# A helical minibinder on the surface of Cmr5

The binder covers a mostly helical surface of Cmr5, a protein associated with the CRISPR type III-B/RAMP module of Calorimonas adulescens. Two stretches far apart in sequence supply most of this surface, mixing aromatic, aliphatic and polar side chains. Nothing here is measured in a lab: a model computes the structures and judges each edit's effect.

Target sequence: MERMMQMSKVINNVDCYVAKAAFNIVSNDKIADNLKNAENIVTKSLGTLQSQGIYACFLYLCSRKKNEKEYAEIVATELVKLMCELDKYLQSDLSPLQTLISTNGEESKSDKVMKCISIAFSNEKNILNNLDEMQFVKDIMEKALIYTRYSIKALNRDKSKSDRTLTEGIQNNE

Starting binder, 65 residues: DDFDKFFDDFDFDDFDKLFDAAKELAKKGGLTAEDLLKYMKKLKKAGNDEAAIKIFEIFIELFAQ

Predicted structure:
């Protein structure tokens, strides 16, 4: 009971949004198709976020090309959605970002993400001009990327075990 | 699927029991990260996002440390 109660205390509205973002990334079929590329993108975006901040992290993600582009767009889109879900904890109004990221159209996901981030950085009344709110958002995004990376590593371990089992089964049938 | 039936039988309002049972199943090798992801996708498709997130928290505690 006490251990589960402590776990329930860790599971709050903010941790719920973190888990949701990580789950949405990891459960995307494109991510599951190439866990190695996904792990690389998540690892490098996390490092960029930690060392250079939020804007640099999105620049990294939105500048990926070819094999990495779609995976990076999924990650970036879910991070913007996570930022928008934090709106109730902020003095800033992120509803314009939510509208923009949810709009269907001819724009690529990267273009929509960069528009969202440009708005957030260009407005003195937005989170990225308030150091306390910016640090809060950065910490939450960091946690989401950490959860995502750990989840991908766990799935890679399962895939390795499955491959070993298939190989052993083939050998036994010889 | 025995894994799917395992979670279908649990009351998600009793998180302590769900976590302890999942932990014991994982120790016996009957619960994998892929199994949890599959079940979380099923819950999300059924519209039960809250339960899916709770299962993902179990996943983090058991497999991502």
């Amino acid at each position: 009971m006490e251990r589960m109660m402590q776990m329930s205390k860790v599971i709050n509205n903010v941790d719920c949004y973190v888990a949701k973002a990580a789950f949405n990334i990891v459960s995307n079929d494109k991510i599951a198709d190439n866990l190695k590329n996904a792990e690389n993108i998540v690892t490098k975006s996390l490092g960029t976020l930690q060392s250079q901040g939020i804007y640099a992290c999105f620049l990294y993600l939105c500048s990926r090309k070819k094999n990495e582009k779609e995976y990076a767009e999924i990650v970036a889109t879910e991070l913007v959605k996570l930022m928008c879900e934090l709106d109730k904890y902020l003095q800033s109004d992120l509803s314009p970002l939510q509208t923009l990221i949810s709009t269907n159209g001819e724009e690529s996901k990267s273009d929509k993400v960069m528009k969202c981030i440009s708005i957030a950085f260009s407005n003195e009344k937005n989170i990225l001009n308030n150091l306390d709110e910016m640090q809060f958002v950065k910490d939450i995004m960091e946690k989401a990327l950490i959860y995502t990376r750990y989840s991908i590593k766990a799935l890679n371990r399962d895939k390795s075990k499955s491959d070993r089992t298939l190989t052993e089964g083939i050998q036994n049938n010889e | 699927d025995d894994f799917d039936k395992f979670f279908d039988d649990f009351d998600f309002d009793d998180f302590d029991k769900l976590f302890d049972a999942a932990k014991e199943l994982a120790k016996k090798g009957g619960l994998t990260a892929e199994d949890l992801l599959k079940y979380m996708k099923k819950l999300k498709k059924a519209g039960n996002d809250e339960a899916a997130i709770k299962i993902f928290e179990i996943f983090i505690e058991l497999f991502a440390q």

Each step is made on the current lead, the best design so far, and compared with it. Edits always refer to the binder.

## Binder helices 2, 3 and 4

Step 1 makes M40N in helix 3. The starting design has no reliable pose, so Met40 has no assignable contacts. The variant ranks lower and is dropped. Its placement is just as uncertain, leaving no structural explanation.

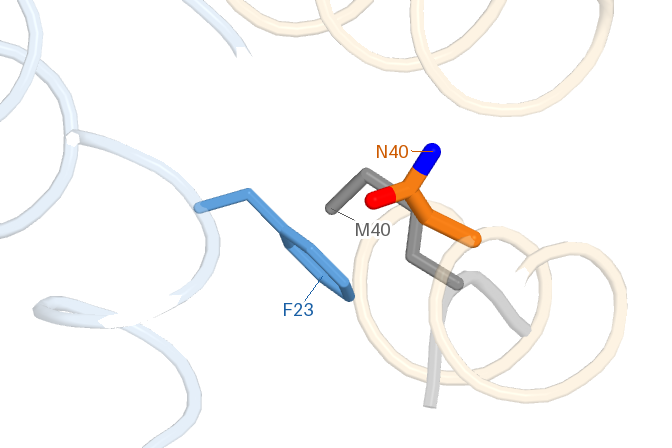
M40N near target Phe23, with the old side chain in gray, the new one in orange and target residues in blue. Only one of the repeated predictions is pictured each time, with dashes for its possible hydrogen bonds; the text counts only contacts that most of the models share.

Step 2 combines D16E in helix 2 with F56I and E57L in helix 4, all positions without known partners. Predicted binding is reduced. The binder still fails to settle, and no single edit can be blamed.

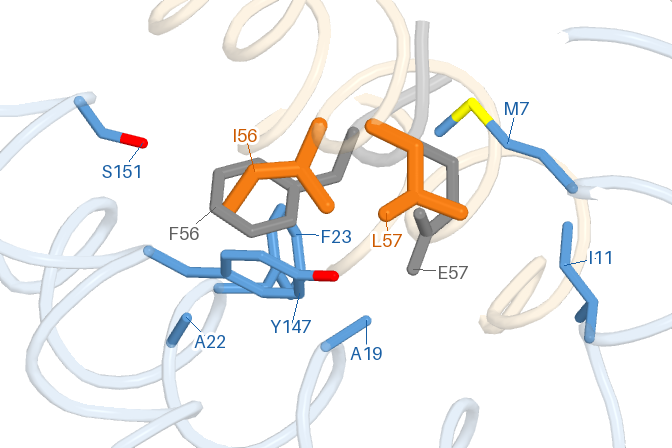
F56I and E57L, with target residues including Ala19, Ala22, Phe23 and Tyr147.

Step 3 tries F19M in helix 2, E34N in helix 3 and I60T in helix 4, again without old contacts to go on. The rank is about the same and the pose stays unresolved. The starting design remains the current lead.

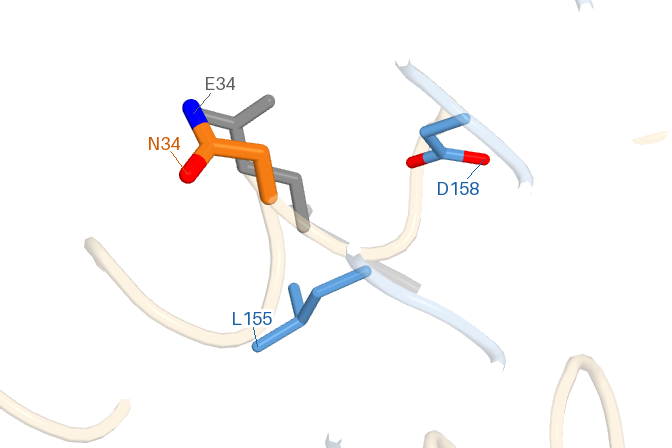
E34N beside target Leu155 and Asp158.

Step 4 makes E34T alone, replacing a glutamate whose partners are unknown. Predicted binding is improved, and the edit is kept. The binder now has a credible pose, with Thr34 resting against the target's loop residue Asp158 and hydrogen bonding to it through both backbone and side chain. A short hydroxyl side chain plausibly suits this acidic neighbor better than another carboxylate. Asparagine also removed the charge without a gain, though its companion edits cloud the comparison.

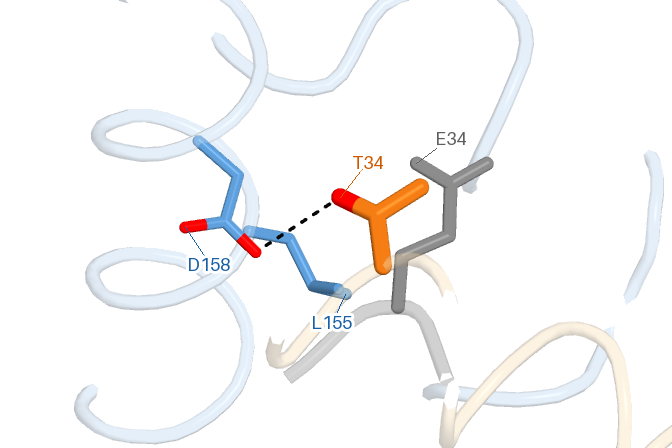
E34T beside target Leu155 and Asp158.

## The face around target Phe23

Step 5 is I53M in helix 4, where Ile53 touches only target Lys20. Predicted affinity rises, making this the current lead. Met53 keeps that contact and adds target Ala19 and Phe23. Its longer, flexible chain probably spreads over nonpolar surface that branched isoleucine cannot reach.

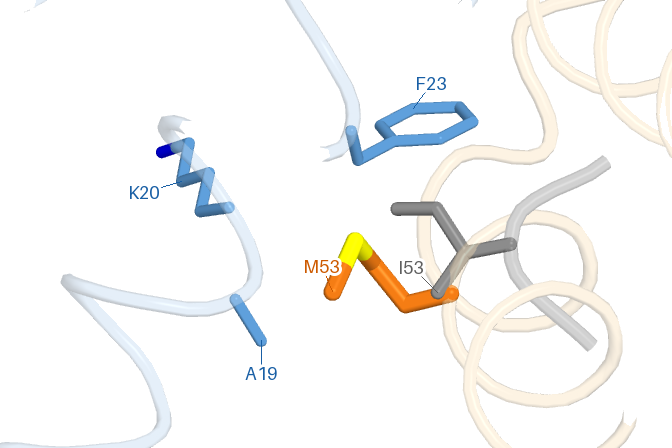
I53M with target Ala19, Lys20 and Phe23.

Step 6 makes E57Q in the same helix, at a glutamate with no persistent target contact. Predicted binding is unchanged, so Glu57 stays. Glutamine finds no lasting partner either, suggesting that the charge matters little here.

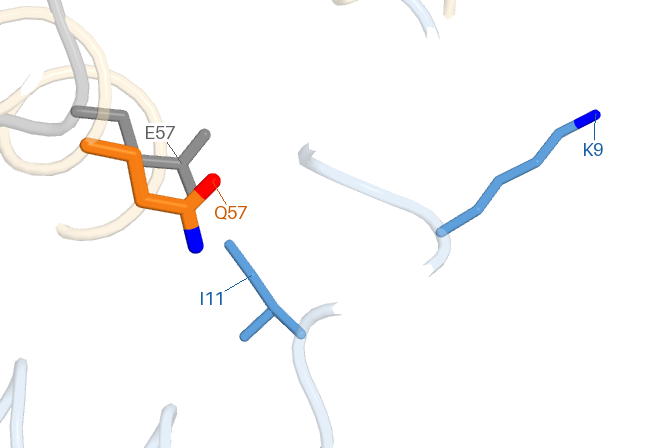
E57Q with target Lys9 and Ile11.

Step 7 brings together L37I and M40A in helix 3 and A51K in helix 4. Leu37 lies against target Val26, Ser27 and Leu155, Met40 meets target Phe23, and Ala51 has no regular partner. The design ranks far higher, and all three edits are carried forward. Ile37 retains only Leu155, Ala40 still touches Phe23, and Lys51 stays clear of the target. Elsewhere, binder Phe59 gains target Ala154. Trimming helix 3 may let the surfaces seat better, but the contacts do not explain so large a gain, and no edit can be credited alone.

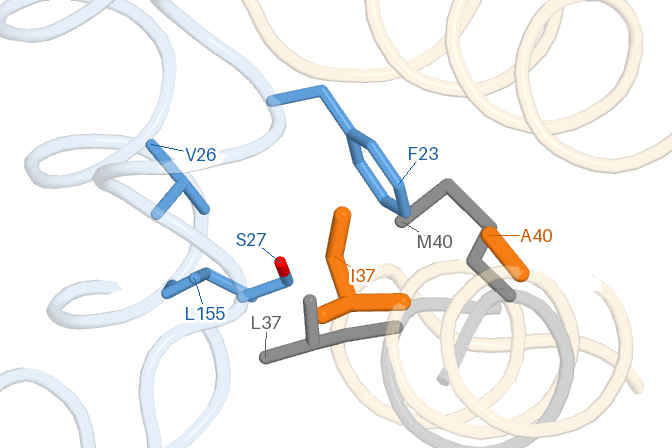
L37I and M40A with target Phe23, Val26, Ser27 and Leu155.

## Helix 4 and the binder's tail

Step 8 pairs E57V with A64Q and Q65R in the tail. Glu57 has no stable contact, Ala64 sits on target Tyr150, and Gln65 grazes target Arg157. Predicted affinity falls sharply, and the set is discarded. Val57 reaches target Val10 and Ile11, Gln64 touches target Tyr147 as well as Tyr150, and Arg65 holds nothing consistently.

The binder also moves. Its Thr34 trades hydrogen bonds to target Asp158 for one to the target's Ala154 backbone, its Ile37 gains target Ser151, and its Lys41 loses a salt bridge with target Asp29. The rearrangement may cost more than the added packing returns, but the responsible edit is unknown.

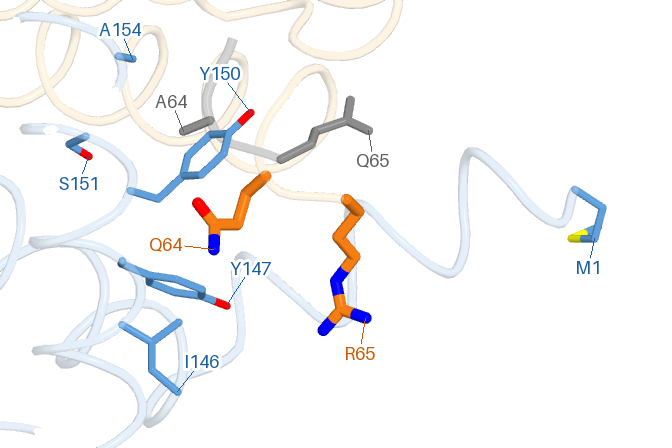
A64Q and Q65R, with target residues including Tyr147, Tyr150, Ser151 and Ala154.

Step 9 makes F56V, replacing a helix 4 ring that lies on target Ala19, Ala22 and Phe23. The predicted effect is strongly negative, so Phe56 stays. Valine misses Ala22 and the pose changes. Binder Lys44 and Met53 lose Phe23, although Lys41 picks it up, and binder Ile37 leaves target Leu155 for Ser27. The large ring likely fills the space over the two alanines and keeps its neighbors in register. The smaller isoleucine in step 2 also belonged to a lower-ranked variant.

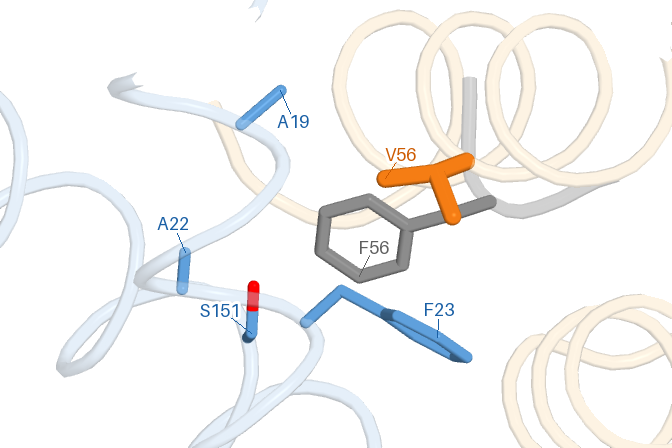
F56V with target Ala19, Ala22, Phe23 and Ser151.

Step 10 is F59Y, one turn further along, where Phe59 nestles against target Ser151, Ala154 and Leu155. This variant ranks far lower and is set aside. Tyr59 still touches Ser151 and hydrogen bonds to its backbone, but loses Ala154 and Leu155. The hydroxyl probably fits poorly in this snug spot, and the new bond does not appear to repay the lost packing.

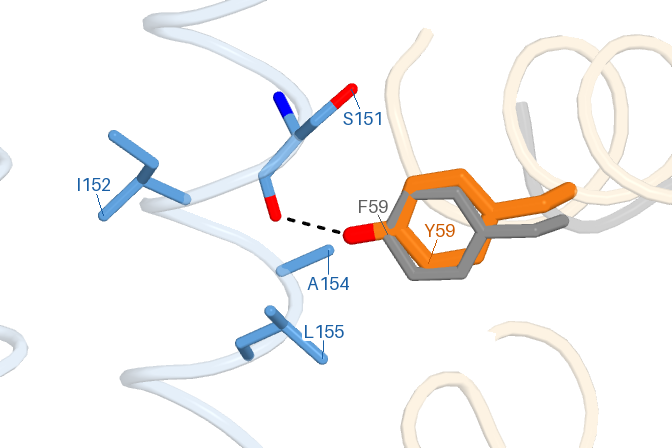
F59Y with target Ser151, Ile152, Ala154 and Leu155.

## Binder positions 38 and 57

Step 11 makes K38L in helix 3, where Lys38 has no sustained contact. Predicted binding is improved, and this becomes the current lead. Leu38 settles on target Leu155, a nonpolar pairing that likely drives the gain.

The pose adjusts as well. Binder Thr34 now hydrogen bonds to the target's Ala154 backbone and only rests against Asp158, binder Ile37 gains target Ser151, and binder Phe59 loses Ala154. The same changes at Thr34 and Ile37 accompanied the drop in step 8, so they are unlikely to explain the improvement by themselves.

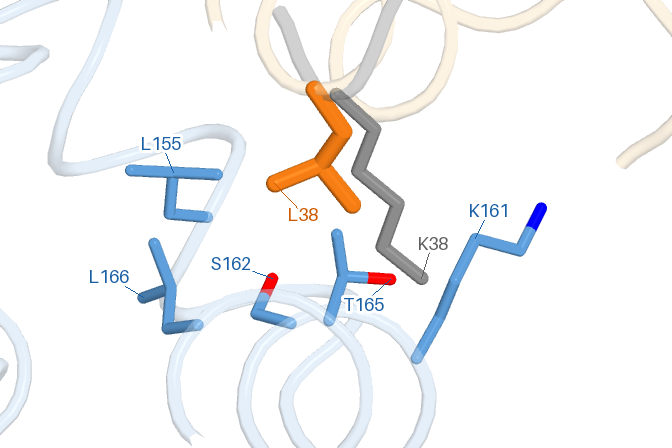
K38L, with the old binder laid onto the new pose, beside target Leu155, Lys161, Ser162, Thr165 and Leu166.

Step 12 repeats E57Q in this pose, where Glu57 brushes target Ala19. The predicted effect is neutral, and the edit is not kept. Gln57 makes the same faint contact, as expected of a position at the rim.

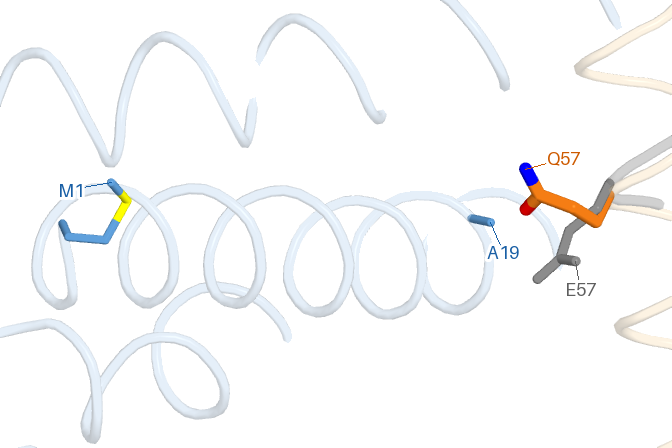
E57Q with target Met1 and Ala19.

Step 13 tries E57R, reversing the charge of that same glutamate beside target Ala19. Predicted affinity holds level, and Glu57 again stays. Arginine skims target Ile11, Cys16 and Ala19, apparently too lightly to matter.

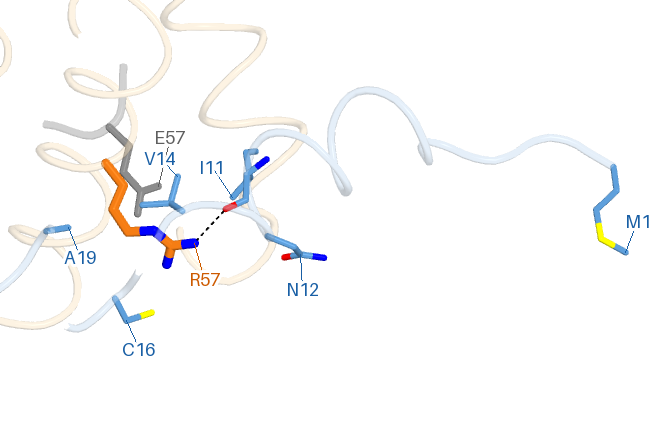
E57R, with target residues including Ile11, Cys16 and Ala19.

## Around target Tyr147 and Tyr150, and binder helix 2

Step 14 makes A64S in the tail, where Ala64 now touches both target Tyr147 and Tyr150. Predicted binding is reduced, so alanine is retained. Ser64 keeps only Tyr150, while binder Thr34 gains target Leu155. A plain methyl group probably suits the two rings better than a hydroxyl with no hydrogen-bond partner on the target.

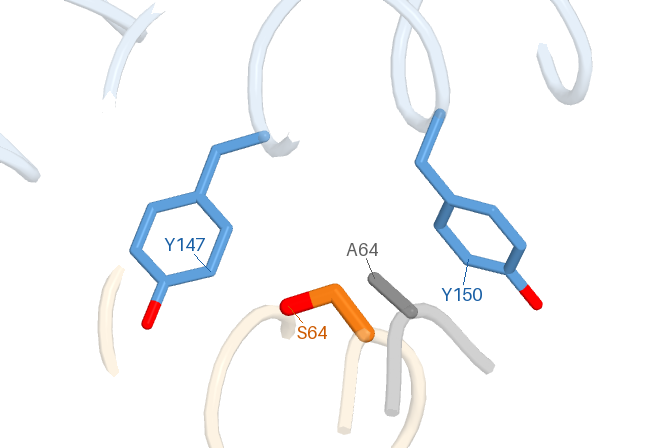
A64S with target Tyr147 and Tyr150.

Step 15 is F63L at the end of helix 4, where Phe63 has no lasting target contact. The variant ranks lower and is dropped. Leu63 reaches target Tyr150, but the binder shifts, its Ile60 losing target Ala19 and its Ala64 losing Tyr150. Phe63 may act indirectly by supporting the shape of this end of the binder.

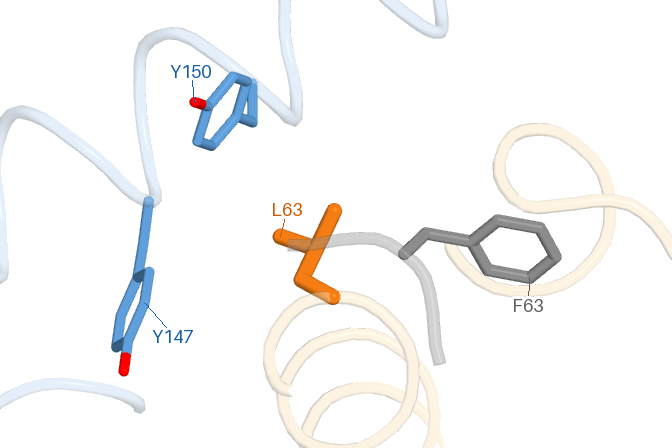
F63L with target Tyr147 and Tyr150.

Step 16 makes I60V, shortening a helix 4 residue that spans target Ala19 and Tyr147. Predicted affinity falls, and Ile60 stays. Valine touches only Tyr147, so isoleucine's extra carbon seems necessary to bridge the two target helices.

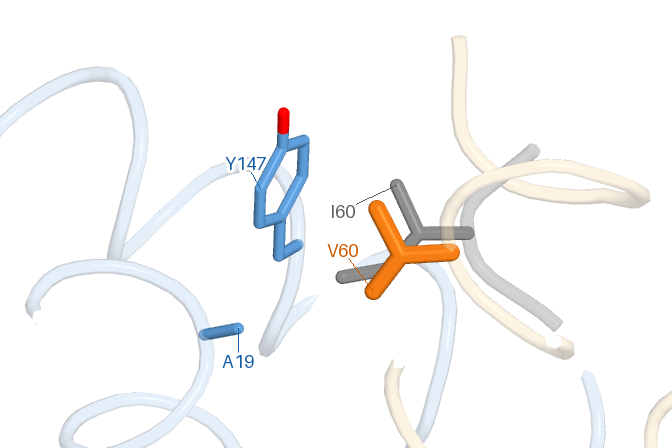
I60V with target Ala19 and Tyr147.

Step 17 tries F19Y in helix 2, where binder Phe19 makes no regular contact. The rank is essentially unchanged, and the edit is not adopted. Tyr19 also finds no steady partner, which likely explains the indifference.

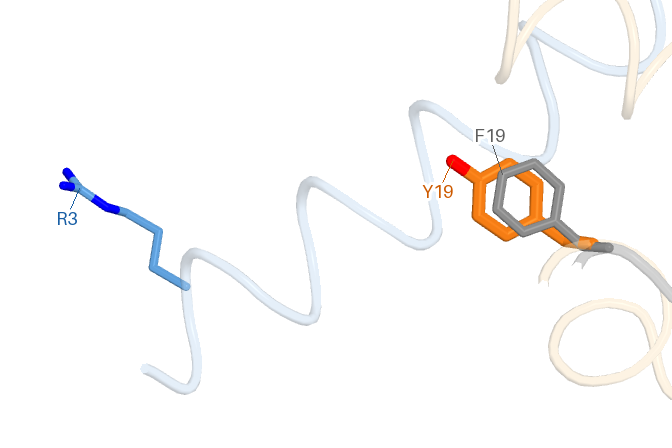
F19Y with target Arg3.

## The whole interface

The best design is the lead from step 11, carrying E34T, L37I, K38L, M40A, A51K and I53M. It ranks far higher than the start, and its interface is confidently predicted.

Final binder: DDFDKFFDDFDFDDFDKLFDAAKELAKKGGLTATDLILYAKKLKKAGNDEKAMKIFEIFIELFAQ

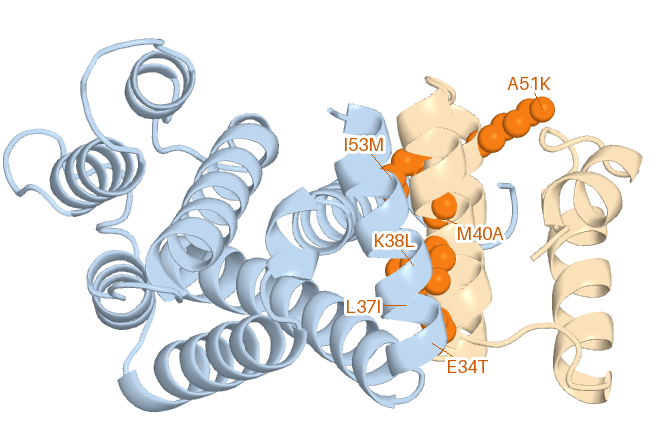
The final complex, with the target in pale blue, the binder in pale orange and the side chains that differ from the start as orange spheres.

The predictions favor a largely nonpolar face built from binder helices 3 and 4. Around target Ala19, Ala22 and Phe23, they prefer a large ring at binder position 56 and a flexible methionine at 53, with binder Ala40 and Ala52 also meeting Phe23. On the target's other stretch, they favor binder Phe59 against Tyr150 and Ser151, Ile60 bridging Tyr147 and Ala19, and a small nonpolar Ala64 on the tyrosines. Binder Ile37 and Leu38 cover target Leu155.

Polar contacts border this face, with threonine favored over glutamate at binder position 34, beside target Asp158. In the model, binder Asp35 forms a salt bridge with target Lys161, and binder Lys44 hydrogen bonds to target Asn24 and Ser27, though neither is tested by an edit. Binder position 57 tolerates glutamate, glutamine or arginine.

The predictions argue against shrinking binder Phe56 or Ile60, adding a hydroxyl at 59 or 64, or swapping Phe63 for leucine. A new contact is not enough if it comes at the cost of the packing already in place.